Client: What is the starting design, and how does it sit on its target?

Consultant: It is an antibody Fv against a bacterial Thoeris anti-defense 2-like domain-containing protein.

Target: MTFEEILPEIKQGKKAIRQGWGGSELYIFEVQQPVEAGEAVTPYFLIRTKETPALSMFQPTVCDILADDWRLVD

Starting design: VH: QVQLQQSGPEDVKPGASVKISCKASGYSITSSDSSWNWVKQSPGKGLEWLAHIFHGIPPFYNPSLKSRATLTVDKSSSTVYLELRSLTSEDSSVYYCARESPISDIYVMDYWGQGTTVTVSS VL: DIVMTQTPSSLPVSLGDQASISCRSSQSLLSRRGYIYLEWYLQKPGQSPKLLIYKASNRASGVPDRFSGSGSGTDFTLKISRVEAEDLGIYYCFQDLKNPKTFGAGTKLELK

The two are predicted to dock like this:
Amino acid sequence: MTFEEILPEIKQGKKAIRQGWGGSELYIFEVQQPVEAGEAVTPYFLIRTKETPALSMFQPTVCDILADDWRLVD
Amino acid sequence: QVQLQQSGPEDVKPGASVKISCKASGYSITSSDSSWNWVKQSPGKGLEWLAHIFHGIPPFYNPSLKSRATLTVDKSSSTVYLELRSLTSEDSSVYYCARESPISDIYVMDYWGQGTTVTVSS
Amino acid sequence: DIVMTQTPSSLPVSLGDQASISCRSSQSLLSRRGYIYLEWYLQKPGQSPKLLIYKASNRASGVPDRFSGSGSGTDFTLKISRVEAEDLGIYYCFQDLKNPKTFGAGTKLELK
């Protein structure tokens, strides 16, 4: 799948991965309705990895956005 | 210590299928962070990575397998399987399983099985 | 695919010699967080491969300090300061940053 094709699935709460990710990256997902100190925060993506700490902000590169090897994690 | 025991040697005909097992046993077995690889070594040749699974994520396969392989895990017995279908003489090799463990901040293949010899002959 | 180029393919030595093995990757082996996904394995005759070095320079548990790894980005080196008989076998570099994961072709360390 392209990123354009998989993005709606991520926004529905599904986890996504690139076929080319080998050792470190496990999947990305959206934090849909984040709240901090009672205030709404805009949605953002996290990536889970095998590295420590496991979770961090996902900032897609141009290569990620243009990739066609996206797939769902089920 | 973690030990990996693979199934015994296989002598098969072209076009057949084989299913190789790799059982983990030992003090440090956990099911929640299971990560497994299969690696092929042809006679007198180097190593080729075949497949990988991390717990909860669908397996990844080397395209060289041409969709002829299936990796499965039985968590209750700590056993990983590799099924190879439509075998040819090019599949005659030693097949290793390797388990990844976390070390420092990454995962590495620090436990290897003894290997399973598959011979495909007509 | 990331191509792993090992040199030399065969390295004849005398016991007590220093040995040096080179590995070059066709792409950077740095993860998004800057970890190096380069490992070295030794396969002794009749045995399974064993991990020697991870993250380019870290020795695995039980590996003698005569083994050292170095390198960055795309160029990596494994050194053995004093070769012993138990060090003989085939050395492989390996990357698992990108699928398909790939090994180098191997370097056979053997007696002259």
């Amino acid at each position: 799948m392209t990123f354009e094709e998989i993005l709606p699935e991520i926004k529905q709460g599904k986890k996504a991965i690139r076929q080319g990710w080998g050792g470190s990256e496990l999947y990305i997902f959206e934090v849909q309705q984040p709240v901090e100190a009672g205030e709404a925060v805009t949605p953002y993506f996290l990536i889970r990895t095998k590295e420590t700490p496991a979770l961090s902000m996902f900032q897609p590169t141009v290569c990620d956005i243009l990739a066609d090897d996206w797939r769902l994690v089920d | 210590q973690v030990q990996l025991q693979q199934s015994g040697p296989e002598d098969v005909k072209p076009g057949a299928s084989v299913k190789i097992s790799c059982k983990a046993s030992g003090y440090s077995i956990t099911s929640s962070d299971s990560s497994w690889n299969w690696v092929k070594q042809s006679p007198g040749k180097g190593l080729e990575w075949l497949a990988h699974i991390f717990h909860g994520i669908p397996p990844f396969y080397n395209p060289s397998l041409k969709s002829r392989a299936t990796l499965t895990v039985d968590k209750s017995s700590s056993t990983v399987y590799l099924e190879l279908r439509s075998l040819t003489s090019e599949d005659s090799s030693v097949y290793y399983c390797a388990r990844e463990s976390p070390i420092s901040d990454i995962y590495v293949m620090d436990y290897w099985g003894q290997g399973t010899t598959v011979t495909v002959s007509s | 695919d990331i191509v792993m180029t090992q040199t030399p393919s065969s390295l004849p030595v005398s016991l007590g010699d220093q040995a040096s093995i080179s590995c070059r990757s066709s792409q950077s082996l740095l993860s998004r967080r800057g970890y190096i996904y380069l490992e070295w394995y030794l396969q002794k005759p009749g045995q399974s491969p064993k991990l020697l070095i991870y993250k380019a320079s870290n020795r695995a548990s039980g590996v003698p300090d005569r083994f050292s790894g170095s390198g960055s980005g795309t160029d990596f080196t494994l050194k053995i300061s004093r070769v012993e008989a138990e060090d003989l076998g085939i050395y492989y570099c390996f990357q698992d940053l990108k699928n398909p994961k790939t090994f180098g072709a191997g370097t056979k360390l053997e007696l002259k």

Numbering is sequential along each chain. Binder residues are labelled heavy or light, and all others are the target's. Every structure and binding change here is a computed prediction, unconfirmed by measurement.

Heavy His52 and Glu100 engage Lys50, while light CDR-L1 surrounds Glu51. Light CDR-L3 follows the loop from Gln19 to Gly22, and heavy Phe54, Ile57 and Phe60 cover Leu26 and Ile17.

Client: What happens with heavy D105G and light N99S together?

Consultant: The pair scores above the start and becomes the working design. Heavy Asp105 rested against Thr52, whereas glycine forms a backbone hydrogen bond with it, perhaps helped by its flexibility. Light Ser99 gives up asparagine's bonds to Gln19 and Trp21, keeps the Gly20 backbone bond and touches Gly22. Neither mutation can take the credit alone.

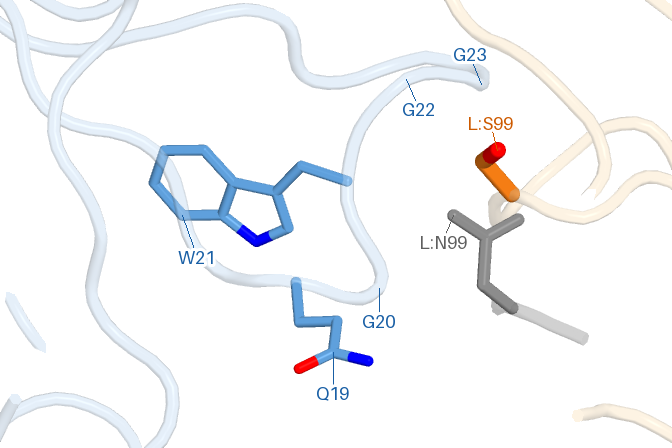
Light N99S beside target Gln19 to Gly23, with the old side chain gray, the new one orange and target residues blue. Only one of the repeated predictions is pictured each time, with dashes for its possible hydrogen bonds; the text counts only contacts that most of the models share.

Client: And light Y37R, in CDR-L1?

Consultant: It comes out ahead in the prediction and is carried forward. Tyrosine touched Ser24 and hydrogen-bonded to Glu51. Arginine forms a salt bridge with Glu51, and that charge pairing probably explains the gain.

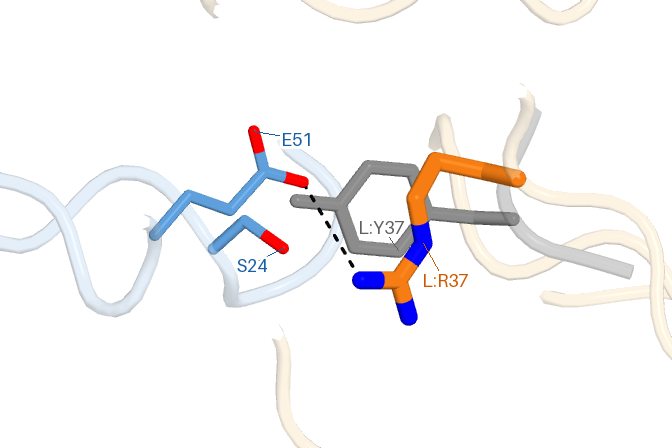
Light Y37R with target Ser24 and Glu51.

Client: What does heavy P102K do in CDR-H3?

Consultant: It scores about level with the working design and is not kept. Proline had no lasting contact, and lysine hydrogen-bonds to Thr52. Meanwhile heavy Pro58 and Pro59 lose their backbone bonds to Arg71, which may offset the addition.

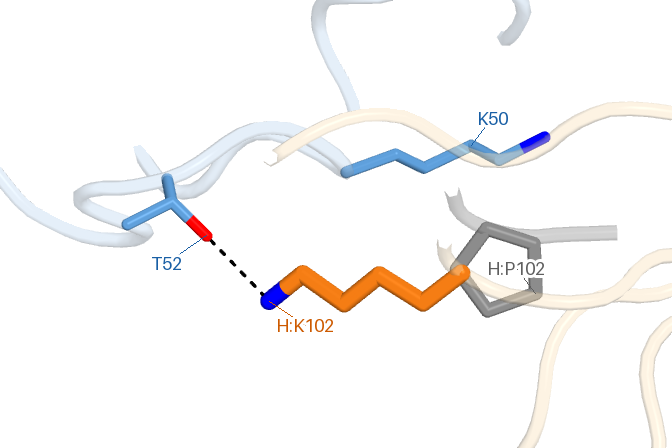
Heavy P102K near target Lys50 and Thr52.

Client: How about heavy P58A/light S99R?

Consultant: That is computed to be strongly unfavorable. Heavy Ala58 loses proline's contact with Val73 and its Arg71 bond. Light Arg99 trades the Gly20 bond for bonds to the backbone from Trp21 to Gly23, while light Arg32 loses packing against Glu25 and Ile47. The long arginine may shift the fit, but either mutation could be responsible.

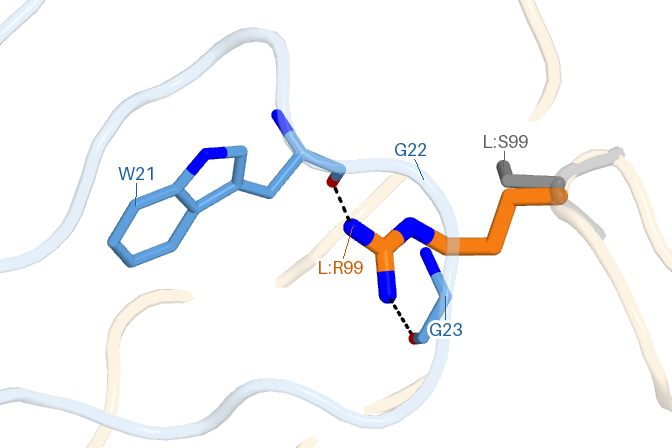
Light S99R by target Trp21, Gly22 and Gly23, with the old binder overlaid on the new pose.

Client: And heavy S35R/F60W?

Consultant: This trial scores far below the working design. Heavy Ser35 grazed Lys50, and arginine finds no stable partner. Heavy Phe60 lay against Ile17, Gln19 and Gly23. Tryptophan keeps Ile17, reaches Gly22 and Leu26, and bonds to the Trp21 backbone. Those contacts hardly explain the drop, though placing a positive charge near Lys50 might contribute.

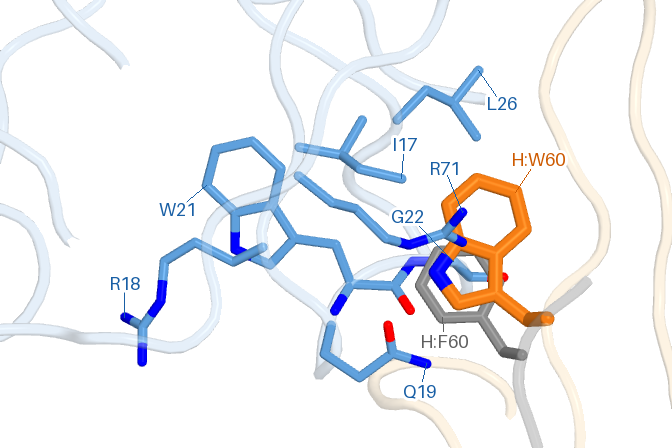
Heavy F60W among target residues including Ile17, Trp21, Gly22 and Leu26.

Client: What if light R37A is made on its own?

Consultant: It falls far behind in the prediction. Alanine cannot reach the target, so the Glu51 salt bridge disappears, and heavy His52 also loses its bond to Lys50. This supports light Arg37 as an anchor, and it stays.

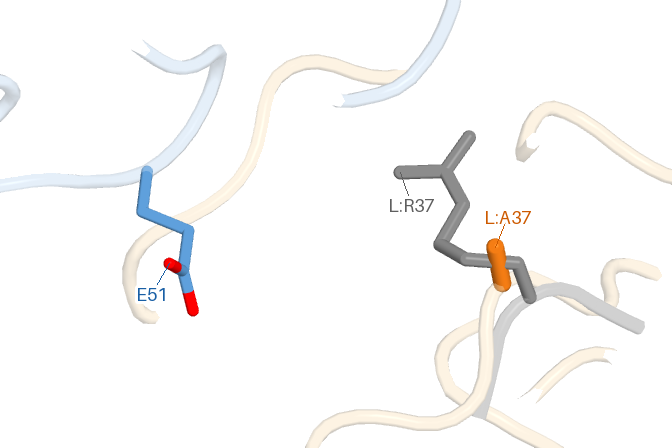
Light R37A with target Glu51.

Client: Does heavy F54Y change anything?

Consultant: The computed result is essentially unchanged, so phenylalanine remains. Both rings lie against Leu26 and Lys50, and the added hydroxyl finds no evident partner.

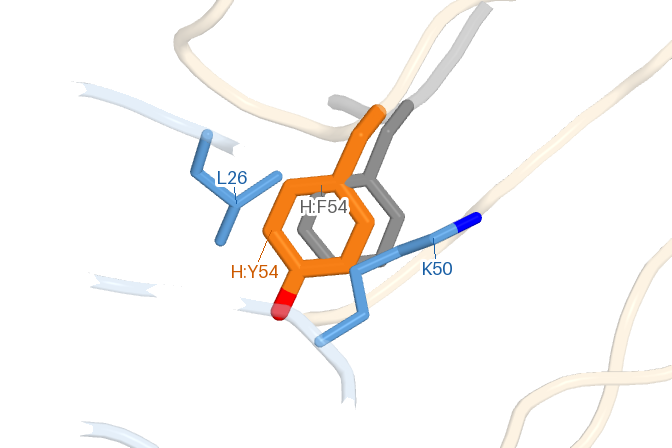
Heavy F54Y with target Leu26 and Lys50.

Client: What about heavy P59T/light K101L?

Consultant: The combination is computed to be favorable and becomes the working design. Heavy Thr59 lacks proline's backbone bond to Arg71, and light Leu101, like the lysine, only skims the loop at Gly22. The benefit may be indirect: heavy His52 now bonds to the Gly22 backbone, heavy Phe60 moves from Ile17 and Gln19 to Trp21, and heavy Tyr107 meets Glu51. Each mutation's share is unknown.

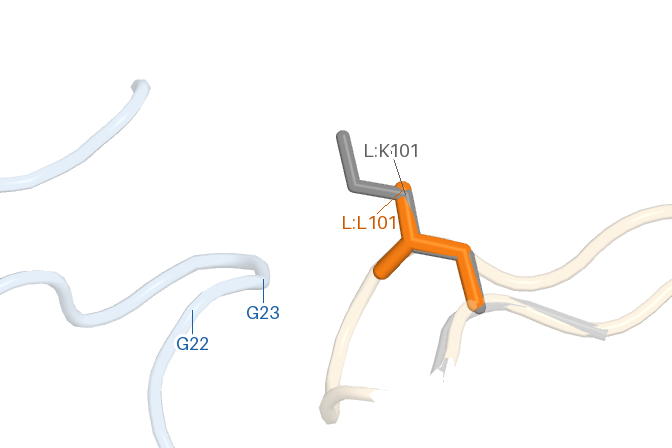
Light K101L near target Gly22 and Gly23, with the old binder overlaid on the new pose.

Client: How does light Y35N/R37D fare?

Consultant: It scores below the working design. Light Asn35 hydrogen-bonds to Glu51, where tyrosine rested against it. Light Asp37 loses arginine's salt bridge and Lys50 backbone bond, and puts a negative charge beside Glu51. Repulsion is a plausible cause, although the mutations are not separated.

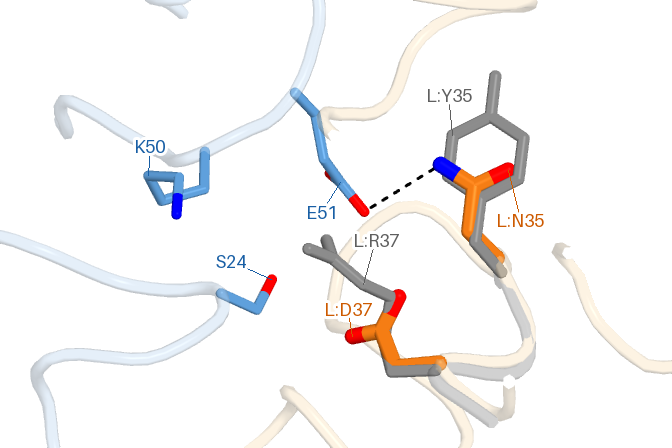
Light Y35N/R37D with target Ser24, Lys50 and Glu51.

Client: And heavy P102K on the current working design?

Consultant: Here it comes out behind in the prediction. Lysine again bonds to Thr52, which proline only brushed. However, heavy Tyr107 loses contact with Glu51 and Thr52, and heavy His52 loses its Gly22 bond. Proline's rigidity may help support that arrangement, which the earlier design did not fully have.

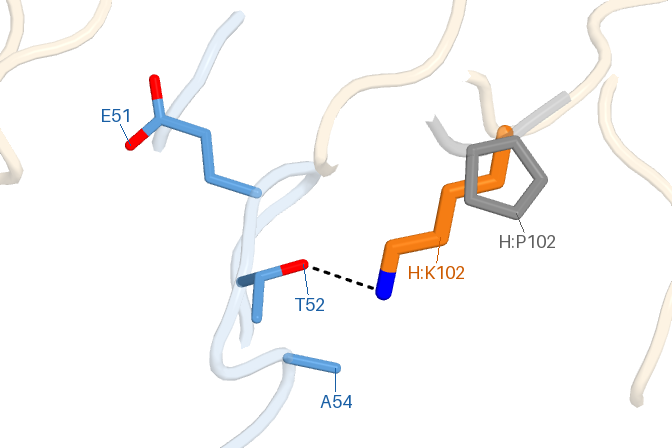
Heavy P102K near target Glu51, Thr52 and Ala54.

Client: What about heavy P58V/P102K?

Consultant: That pair is computed to be unfavorable. Heavy Val58 keeps proline's Val73 contact and adds Tyr27, and heavy Lys102 bonds to Thr52. The same heavy Tyr107 and His52 contacts vanish as with lysine alone, so valine apparently fails to compensate.

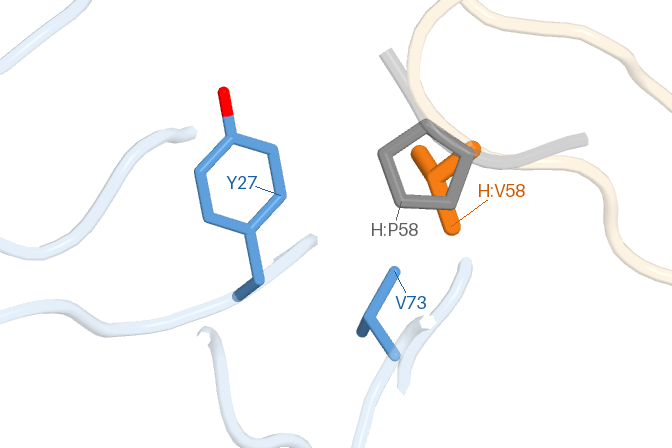
Heavy P58V with target Tyr27 and Val73.

Client: And heavy W36F/light L97F?

Consultant: The prediction is about even, and neither is kept. Heavy position 36 makes no steady contact with either ring. Light position 97 bonds to Ser24 through its backbone, which phenylalanine does just as leucine did.

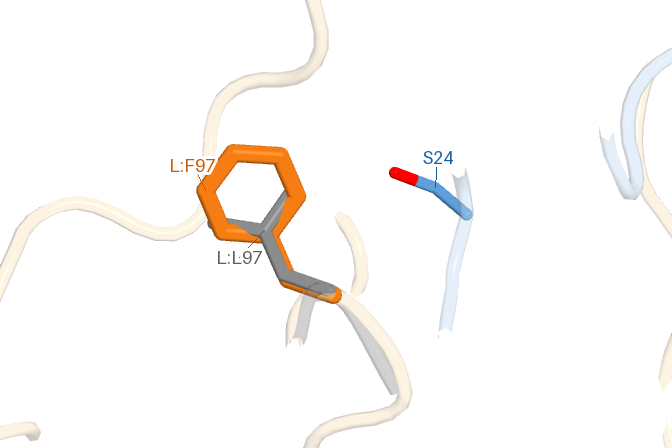
Light L97F with target Ser24.

Client: What if light L97F comes with heavy T30S?

Consultant: That also scores alongside the working design and is set aside. Neither threonine nor serine at heavy position 30 engages the target, and light Phe97 again preserves the Ser24 bonds.

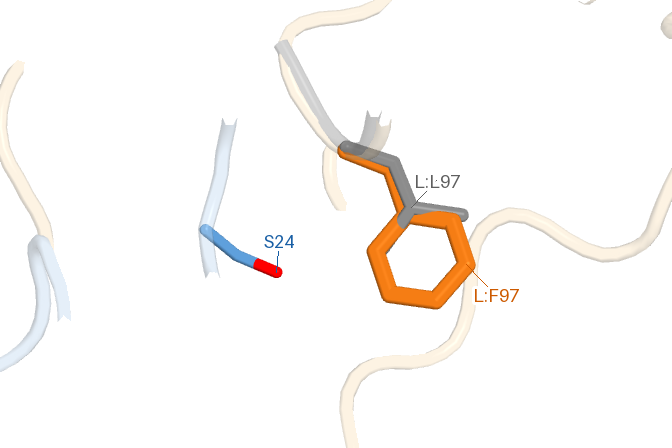
Light L97F beside target Ser24.

Client: And heavy W36F alone?

Consultant: It makes little computed difference, so tryptophan stays. Neither ring contacts the target. Heavy His52 loses its Gly22 bond, suggesting that this bond alone is not decisive.

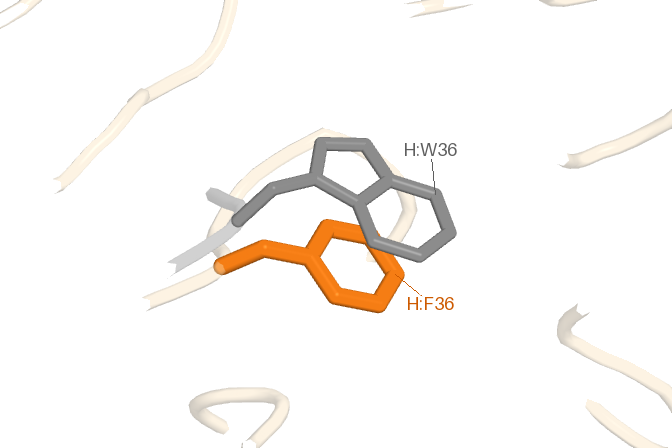
Heavy W36F, with no target residue close enough to draw.

Client: How does light S99I/L101S do?

Consultant: It lands behind in the prediction and is dropped. Light Ile99 keeps serine's contacts and adds Trp21, while light Ser101 loses leucine's faint touch on Gly22 and Gly23. Heavy Phe60 leaves Trp21 for Ile17, and light Lys98 loses a salt bridge to Glu25. Crowding by isoleucine or the loss of leucine could be responsible.

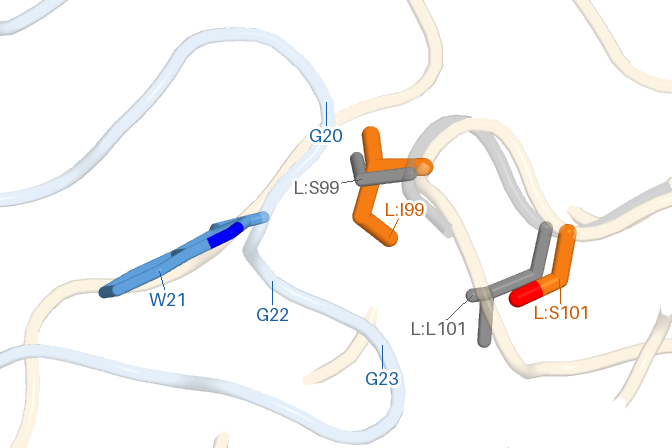
Light S99I/L101S along target Gly20 to Gly23.

Client: Which design is best overall?

Consultant: The one carrying heavy P59T/D105G and light Y37R/N99S/K101L. It scores far above the start, with moderate confidence in the predicted interface.

Final design: VH: QVQLQQSGPEDVKPGASVKISCKASGYSITSSDSSWNWVKQSPGKGLEWLAHIFHGIPTFYNPSLKSRATLTVDKSSSTVYLELRSLTSEDSSVYYCARESPISGIYVMDYWGQGTTVTVSS VL: DIVMTQTPSSLPVSLGDQASISCRSSQSLLSRRGYIRLEWYLQKPGQSPKLLIYKASNRASGVPDRFSGSGSGTDFTLKISRVEAEDLGIYYCFQDLKSPLTFGAGTKLELK

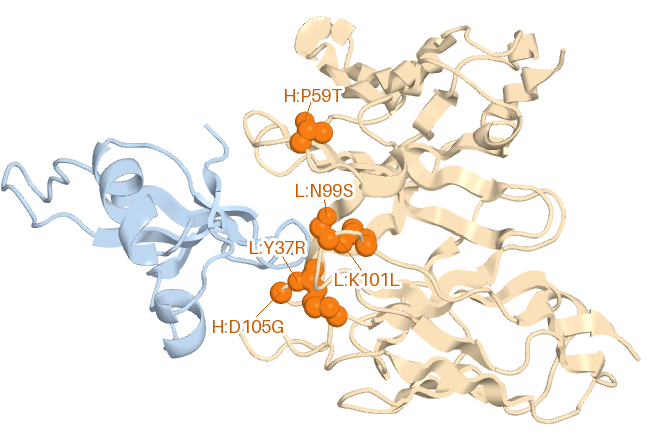
The final complex, with the target pale blue, the binder pale orange and side chains that differ from the start as orange spheres.

Client: So what does this target want from a binder?

Consultant: Most clearly, the predictions favor arginine at light position 37, facing Glu51, with heavy Glu100 pairing with neighboring Lys50. Light Arg32 and Lys98 meet Glu25, and light Arg33 bonds to Thr49 and Ser56, though these residues were never varied.

Heavy position 54 accepts phenylalanine or tyrosine over Leu26 and Lys50, while heavy Phe60 and Tyr107 supply further aromatic packing. The target's loops offer backbone bonds, and the favored design meets them with small residues, heavy Gly105 and light Ser99, while light position 97 tolerates leucine or phenylalanine.

The predictions argue against alanine at light position 37 and against replacing heavy Pro102 with lysine, even for an extra hydrogen bond. On evidence from paired mutations only, they also discourage aspartate at light position 37, bulk at light position 99 and heavy S35R/F60W.